Nanobody mutants against a peptidoglycan binding-like domain

The target is a peptidoglycan binding-like domain-containing protein from Eubacteriales.

Target sequence: MIRSQLHLIGQPVRSLQTMLRTISFAYPFLPRLTPDGIFGERTLEAVMLFQREFFPPVTGQVNQATWDAIVSLYHQVVSRLTPLPTRSFPSPEFSVAPGEASVHLNLVQSMFCGLSRVLNGVETCDVSGVNNAATEHNIKWIQHLNHRPETGTLDQESWNTLSRLYTMFVTSAQSPWTTRPELFMP

Starting nanobody: QVQLVESGGGLVQAGDSLRLSCAASGRTFSNFAAAWFRQAPGKEREFVAAILFIINYAYYADSVRGRFTISKDNAKNTVNLRMNSLKSEDTAIYYCAAAVRNNGLSPDSEEAYSYWGQGTQVTVSS

Folding the sequences together gives this model.
Amino acid sequence: MIRSQLHLIGQPVRSLQTMLRTISFAYPFLPRLTPDGIFGERTLEAVMLFQREFFPPVTGQVNQATWDAIVSLYHQVVSRLTPLPTRSFPSPEFSVAPGEASVHLNLVQSMFCGLSRVLNGVETCDVSGVNNAATEHNIKWIQHLNHRPETGTLDQESWNTLSRLYTMFVTSAQSPWTTRPELFMP
Amino acid sequence: QVQLVESGGGLVQAGDSLRLSCAASGRTFSNFAAAWFRQAPGKEREFVAAILFIINYAYYADSVRGRFTISKDNAKNTVNLRMNSLKSEDTAIYYCAAAVRNNGLSPDSEEAYSYWGQGTQVTVSS
């Protein structure tokens, strides 16, 4: 009891917004939140829509049960992503800093180009092989979603997240409004 | 429609563990949710636990949180309730319930569920 109450009190609004934003990539009826730490009207709408569809009743309040339900779906969404079948990232220590060139950016930039057509936070970029301004912006966007320092450096974590988003929204989800995580239960 | 059959009830001693099972007769389980309710002698039926299948989230009454675990076994097509550290106040008839669709009601509300089993008796002796 005390631990549950402290957990609810201690949870930052930015974490809530980031989780709901990530869920919205799989469930586009949710508004695409900016994780600004302000529990405003769009955050309230997202909570109410989550409750309506997944965890009724609709209260608009994030008690411990609603928070835990959001965390559960967030982990499912993240875990359903698969890496692109073409290759793994070279190594955990490999990175491409802003301004650097690498052949590995060709695929990264191609994935961002595809995502830019379905995700508003992703800028269109050319496949240049250089971690240019648009690519840096898009990598920072990924890092922001993951609550990591926004360095703009391509690393293992940003690659993993990008690959999962691309699989979810470009290769697997042909129509976001028809994504139904389990309507085909046997 | 869905027919639910509970099993696994019985007489146990305080502190023991017991596992209840609920099977959907001749069909896979429902698409939205399943739950366990219980009714002690002379009392109204009360919520015990629910599992929401889409989000894979288990929801518990405060009286059983930390002691009971609800889960779905897709291979056996059952919803299970593992009950640990049983107390005499856990003595009741336990009912399985299922919701095929989301009707907007709380998972702890009886009205959220359209299909009910016949119940299985659990008796916890001191």

Every structure and every verdict on binding below was computed by structure prediction; none was measured in a laboratory.

Mutant 1. It was I54P, in CDR2 of the starting nanobody, that was evaluated first, and the resulting binder was predicted to be a tighter binder of the target than the running best, here the starting design itself. I54 had packed on the target's F54, with a backbone hydrogen bond to the target's Q76. P54 kept both contacts, while the neighbouring binder residue I55 lost its packing on the target's F55. The contacts therefore do not explain the gain; proline's stiffer backbone may have helped. I54P was carried forward.

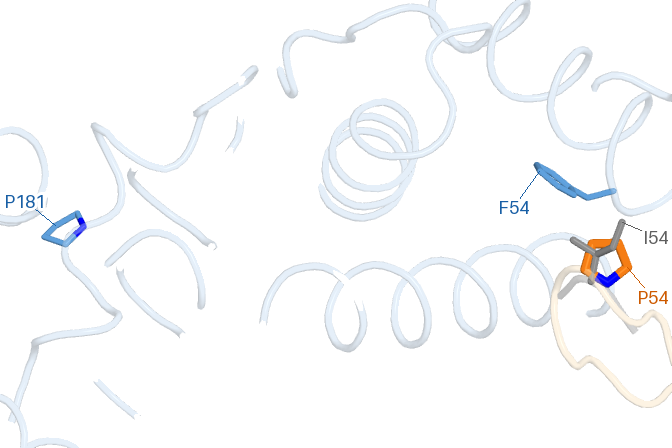
Close-up of I54P, with the old side chain in gray, the new one in orange and the target's F54 and P181 in blue. The close-ups each come from a single predicted structure, whose polar contacts are dashed; the discussion ignores those that don't recur across predictions.

Mutant 2. Following L52I/S106K, in CDR2 and CDR3, the binder was predicted to bind the target much more weakly, so the running best stayed as it was. L52 had packed on the target's F55, and I52 still did. S106 had only brushed the target's P56 and P57, whereas K106 packed on P57. Elsewhere, the binder's F32 lost its packing on P56. One possible reason is that lysine brought a charge to a nonpolar, proline-lined patch, but the two edits were not separated.

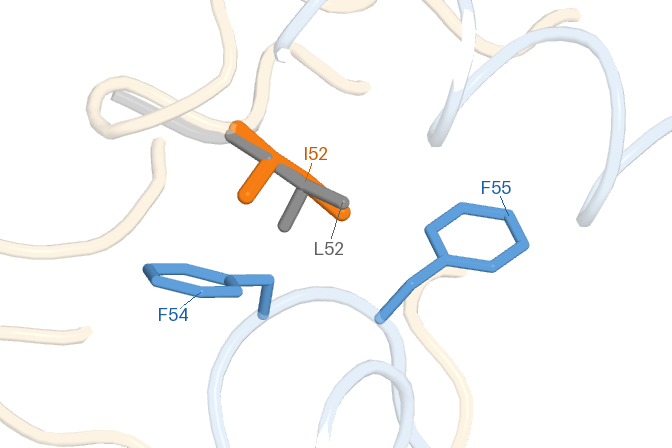
Close-up of L52I beside the target's F54 and F55.

Mutant 3. The F32Y/P107D form of the binder was predicted to grip the target far less tightly, and it was set aside. In the running best, F32 in CDR1 packed on the target's P56, and P107 in CDR3 packed on the target's F55. With both edits in place, the model gave no reliable placement of the binder, so no new contacts can be read. Aspartate's charge probably suited the aromatic F55 poorly, though F32Y may have contributed to the loss.

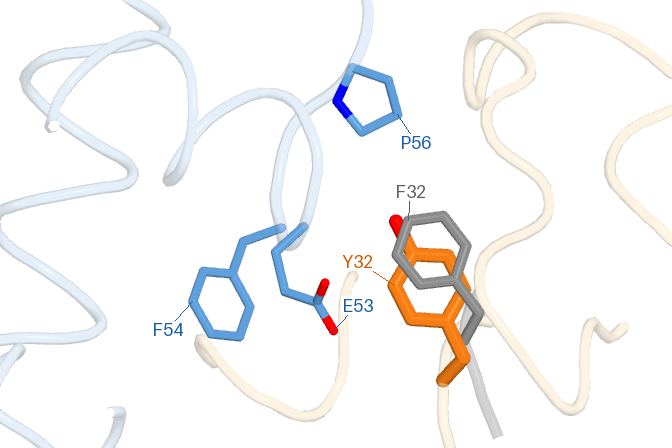
Close-up of F32Y beside the target's E53, F54 and P56.

Mutant 4. It was Y57M/L105I that was evaluated next, and the resulting binder was predicted to be a much looser binder of the target than the running best, which did not change. Y57, in CDR2, had packed on the target's F55, D68, A69 and S72; L105, in CDR3, had made only slight contact with P56. The mutant had no trustworthy predicted pose. Methionine has no aromatic ring to set against this group of residues, which may explain the loss better than the small change at 105.

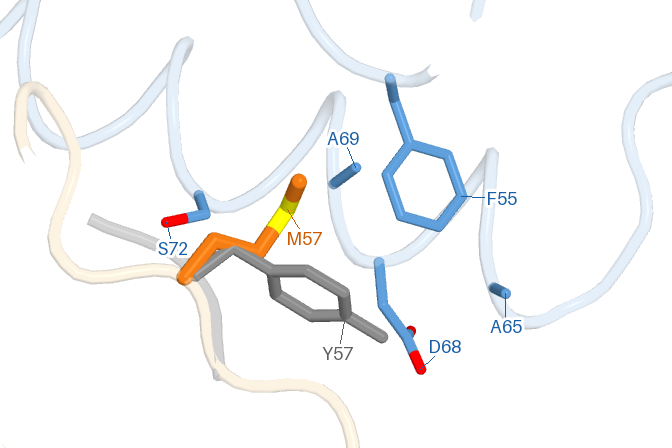
Close-up of Y57M, laid onto the earlier design's pose, with the target's F55, A65, D68, A69 and S72.

Mutant 5. Following Y57T/N102F, the binder was predicted to bind the target much more weakly, and the running best was kept. Y57 had made the same four-residue contact in CDR2, while the side chain of N102, in CDR3, had hydrogen-bonded to the backbone of the target's R52 and E53. Again the prediction settled on no dependable pose. Threonine is small and has no ring, and phenylalanine's side chain cannot hydrogen-bond, so either edit could have been costly.

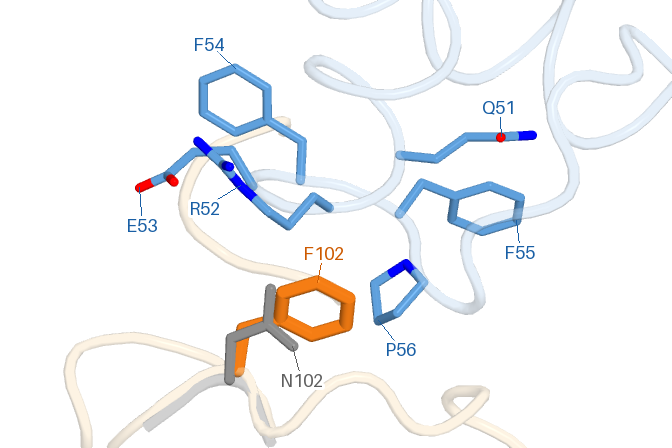
Close-up of N102F, laid onto the earlier design's pose, with the target's Q51, R52, E53, F54, F55 and P56.

Mutant 6. The I55P/N102R form of the binder was predicted to grip the target far less tightly, so neither edit was carried forward. I55, in CDR2, had packed on the target's F54, A69 and L73, with a backbone hydrogen bond to S72. N102 had held the backbone of R52 and E53 through its side chain. Neither set of contacts could be confirmed in the mutant. Arginine replaced a neutral side chain with a larger, charged one, a likely but unproven part of the loss.

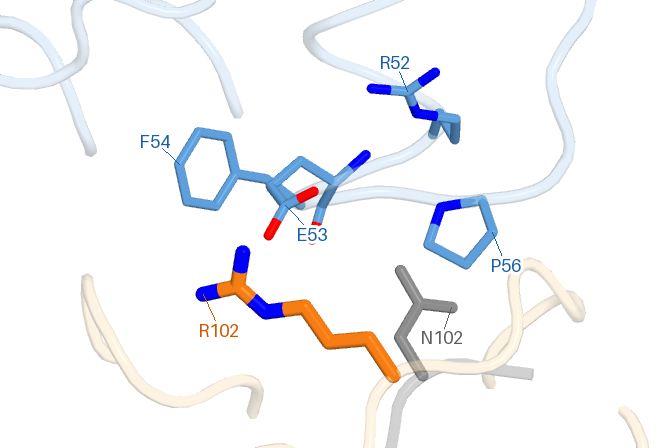
Close-up of N102R, laid onto the earlier design's pose, with the target's R52, E53, F54 and P56.

Mutant 7. It was L105Y/S106G, a neighbouring pair in CDR3, that was evaluated, and the resulting binder was predicted to be a tighter binder of the target than the running best. Before and after, residue 105 made only slight contact with the target's P56, and residue 106 only slight contact with P56 and P57. These contacts do not explain the improvement, nor do they show which edit brought it. Both edits joined I54P in the new running best.

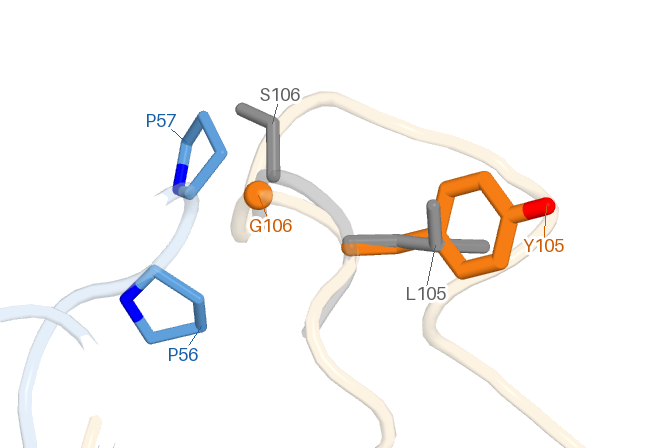
Close-up of L105Y and S106G beside the target's P56 and P57.

Mutant 8. Following Y57F/Y105N, the binder was predicted to bind the target more strongly, and it became the running best. F57 kept all the packing of Y57, on the target's F55, D68, A69 and S72. N105, like Y105, only grazed P56. Phenylalanine keeps the aromatic ring and drops the polar hydroxyl, which suggests that the ring matters more here. How the gain divides between the two edits is unknown.

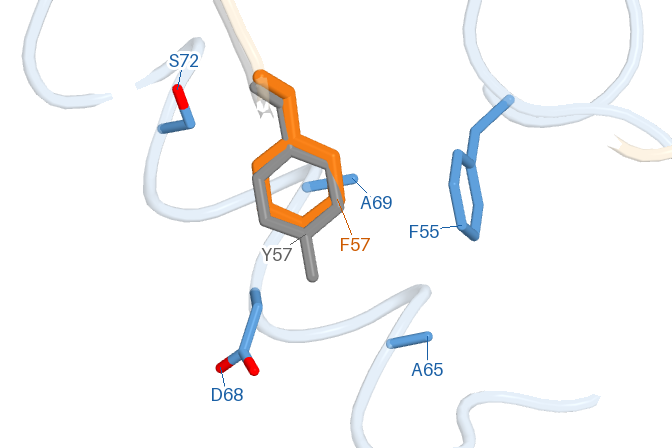
Close-up of Y57F beside the target's F55, A65, D68, A69 and S72.

Mutant 9. The N56D form of the binder was predicted to grip the target about as tightly as the running best, so it was not carried forward. N56, in CDR2, had made slight contact with the target's S72 and Q76. D56 instead made a backbone hydrogen bond to S72. Because that bond comes from the backbone, it does not depend directly on the new side chain's charge, and the extra contact brought no clear predicted benefit.

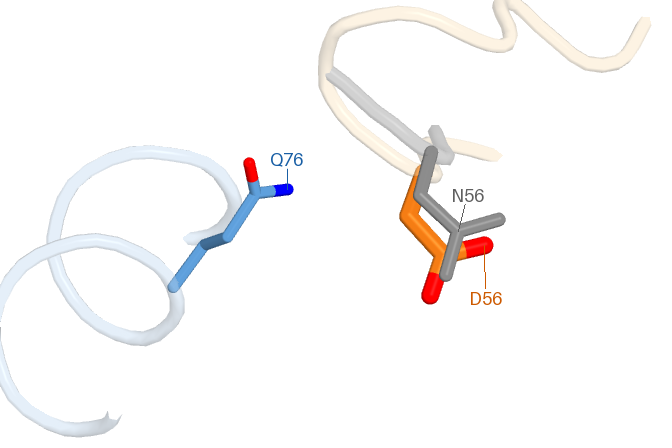
Close-up of N56D beside the target's Q76.

Mutant 10. It was I55A/G106A that was evaluated, and the resulting binder was predicted to be a much looser binder of the target than the running best, which remained in place. I55 had packed on the target's F54, A69 and L73, with backbone hydrogen bonds to S72 and Q76; G106 had lightly touched P56 and P57. The mutant's pose was too uncertain to read. Alanine is much smaller than isoleucine and would probably fill the nonpolar site poorly, although G106A could also have done harm.

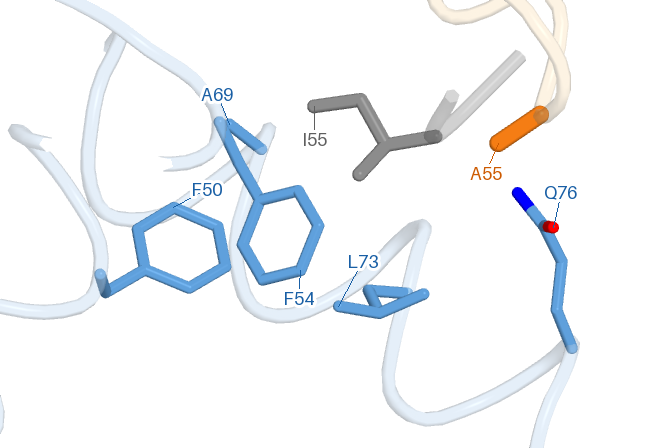
Close-up of I55A, laid onto the earlier design's pose, with the target's F50, F54, A69, L73 and Q76.

Mutant 11. Following Y59F/G106T, the binder was predicted to bind the target much more weakly, and both edits were dropped. Y59, in CDR2, had packed on the target's A65, and G106 had made its usual slight contact with P56 and P57. No confident arrangement emerged for the mutant. Y59F removes a polar hydroxyl and G106T adds bulk beside the prolines; the result does not say which mattered.

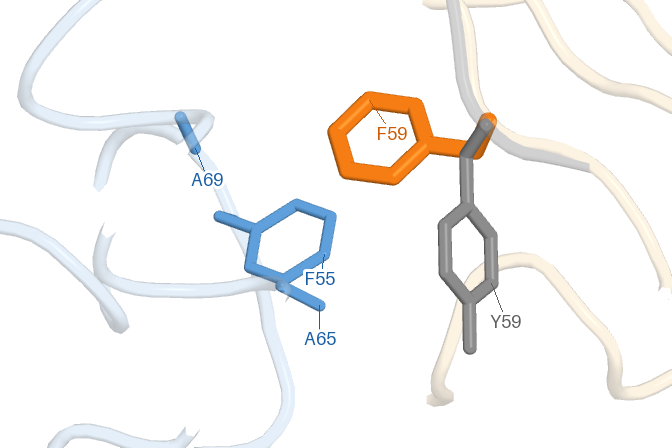
Close-up of Y59F, laid onto the earlier design's pose, with the target's F55, A65 and A69.

Mutant 12. The N105M form of the binder was predicted to grip the target about as tightly as the running best, which therefore stayed the same. M105, like N105, made only slight contact with the target's P56. Nearby in CDR3, N102 lost its packing on P56, with no clear predicted cost. A polar and a nonpolar side chain performed alike here, probably because residue 105 sits at the edge of the contact.

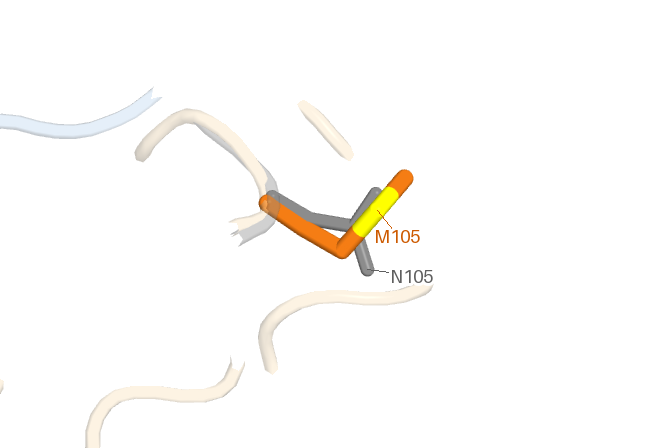
Close-up of N105M, where no target residue lies close enough to be drawn.

Mutant 13. It was I55L, a single edit, that was evaluated, and the resulting binder was predicted to be a much looser binder of the target than the running best, which was retained. I55 had packed on the target's F54, A69 and L73 and had backbone hydrogen bonds to S72 and Q76. With leucine, no reliable pose was found. The two side chains are equally nonpolar and equal in size but branch at different points, so the site may be sensitive to shape. No other edit can share the blame.

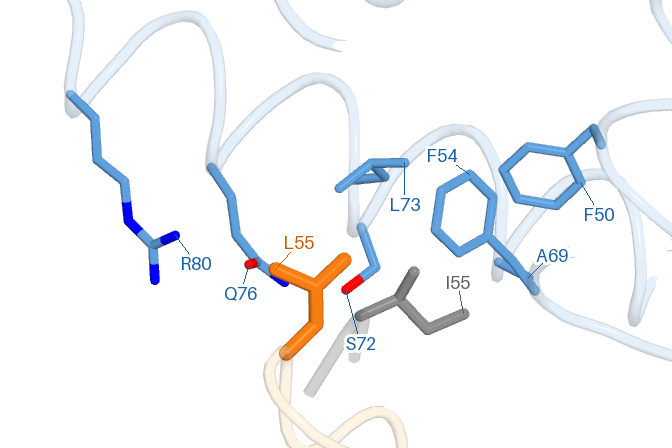
Close-up of I55L, laid onto the earlier design's pose, with the target's F50, F54, A69, S72, L73, Q76 and R80.

Mutant 14. Following F32Q/P54F, the binder was predicted to bind the target much more weakly, so the running best kept F32 and P54. F32 had packed on the target's P56, but Q32 held no steady contact. F54 in the binder packed on the target's Y27 and F54 and made a backbone hydrogen bond to Q76, more contact than P54 had made. N102 lost its packing on P56. Polar glutamine was probably a poor substitute for an aromatic ring against proline, though P54F may also have hurt.

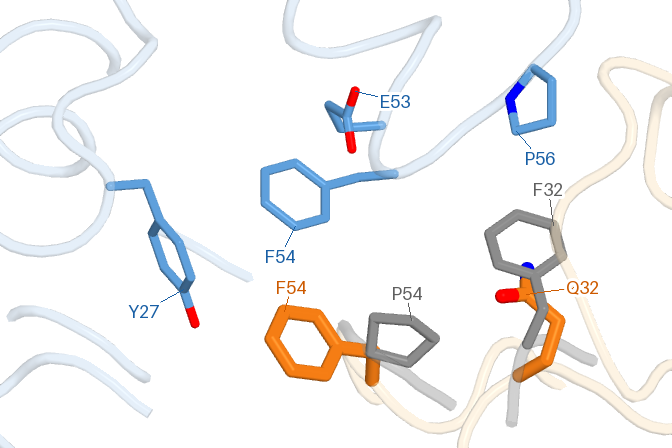
Close-up of F32Q and P54F beside the target's Y27, E53, F54 and P56.

Mutant 15. The Y59F/N105R form of the binder was predicted to grip the target far less tightly, and it was not kept. Here the binder moved to a shifted pose. Y59 had packed on the target's A65; F59 packed on W177, L183 and F184, and R105 made a backbone hydrogen bond to W177. In exchange, I55 lost its packing on A69 and its bond to S72, and N102 lost P56. The new contacts apparently did not repay those losses.

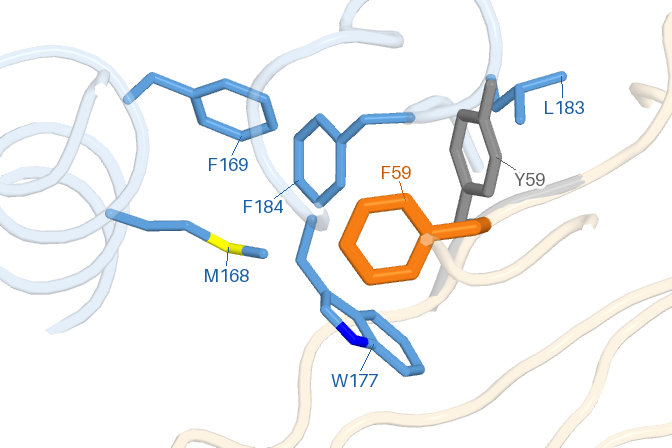
Close-up of Y59F, with the old binder laid onto the new pose, beside the target's M168, F169, W177, L183 and F184.

Mutant 16. It was F57H/G104M that was evaluated, and the resulting binder was predicted to be a much looser binder of the target than the running best, which was unchanged. F57 had packed on the target's F55, D68, A69 and S72, and G104, in CDR3, had lightly touched P56 and P57. The mutant had no dependable pose. Histidine is aromatic but more polar than phenylalanine, which may suit this site less well; G104M also added bulk, so the cause stays open.

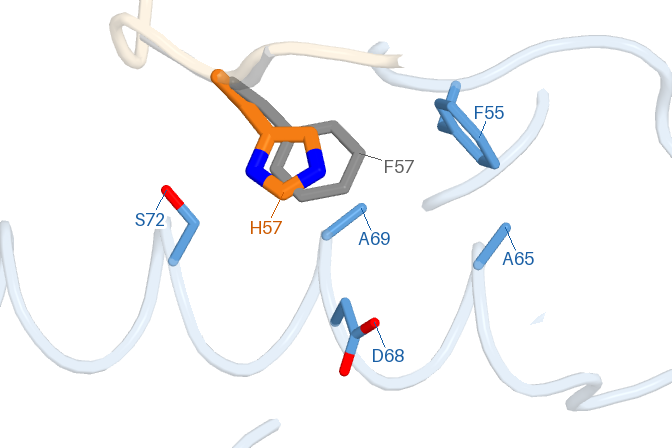
Close-up of F57H, laid onto the earlier design's pose, with the target's F55, A65, D68, A69 and S72.

Mutant 17. Following N102E/G106L, the binder was predicted to bind the target much more weakly, and neither edit was adopted. N102 had hydrogen-bonded through its side chain to the backbone of the target's R52 and packed on P56, while G106 had lightly touched P56 and P57. The mutant's contacts could not be placed with confidence. Glutamate put a charge where a neutral amide had been, and leucine added bulk at 106; either may have been unfavorable.

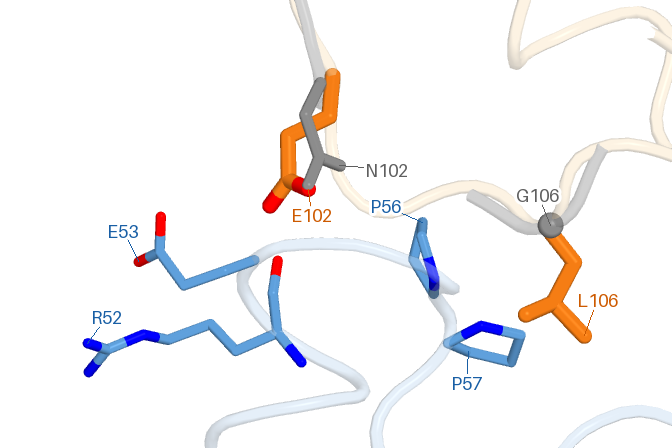
Close-up of N102E and G106L, laid onto the earlier design's pose, with the target's R52, E53, P56 and P57.

The best design overall was therefore mutant 8, which differs from the start by I54P, Y57F, L105N and S106G. It was predicted to bind far more strongly than the starting nanobody, through an interface modelled with moderate confidence.

Best design: QVQLVESGGGLVQAGDSLRLSCAASGRTFSNFAAAWFRQAPGKEREFVAAILFPINFAYYADSVRGRFTISKDNAKNTVNLRMNSLKSEDTAIYYCAAAVRNNGNGPDSEEAYSYWGQGTQVTVSS

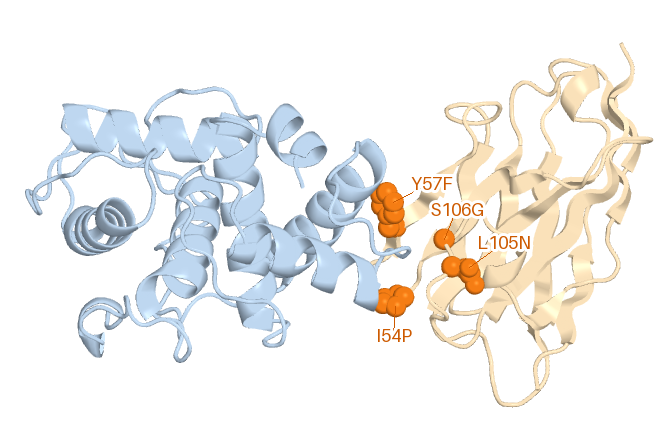
The whole final complex, with the target in pale blue, the binder in pale orange and the side chains that differ from the start as orange spheres.

What this target wants from a binder, as far as the predictions go, is a nonpolar CDR2 surface supported by a few CDR3 contacts. The clearest lesson is at binder position 55, which sits against the target's F54, A69 and L73: isoleucine was favored, and even leucine alone was predicted to be very costly. At 57, an aromatic, largely nonpolar side chain was favored against F55, D68, A69 and S72; methionine, threonine and histidine all appeared in much weaker mutants, though always beside a second edit. At 54, proline was favored over isoleucine in a direct comparison.

The remaining lessons are less certain. Asparagine at 102, phenylalanine at 32, leucine at 52, tyrosine at 59 and proline at 107 are best kept, since every mutant that changed them was predicted to be far weaker, but none was changed alone. Glycine at 106 accompanied a gain, while lysine, alanine, threonine and leucine there accompanied large losses, so added bulk beside the target's P56 and P57 is a risk. Positions 56 and 105 look more forgiving: N56D and N105M each left predicted binding about the same. Whether any of these nanobodies truly binds remains to be tested.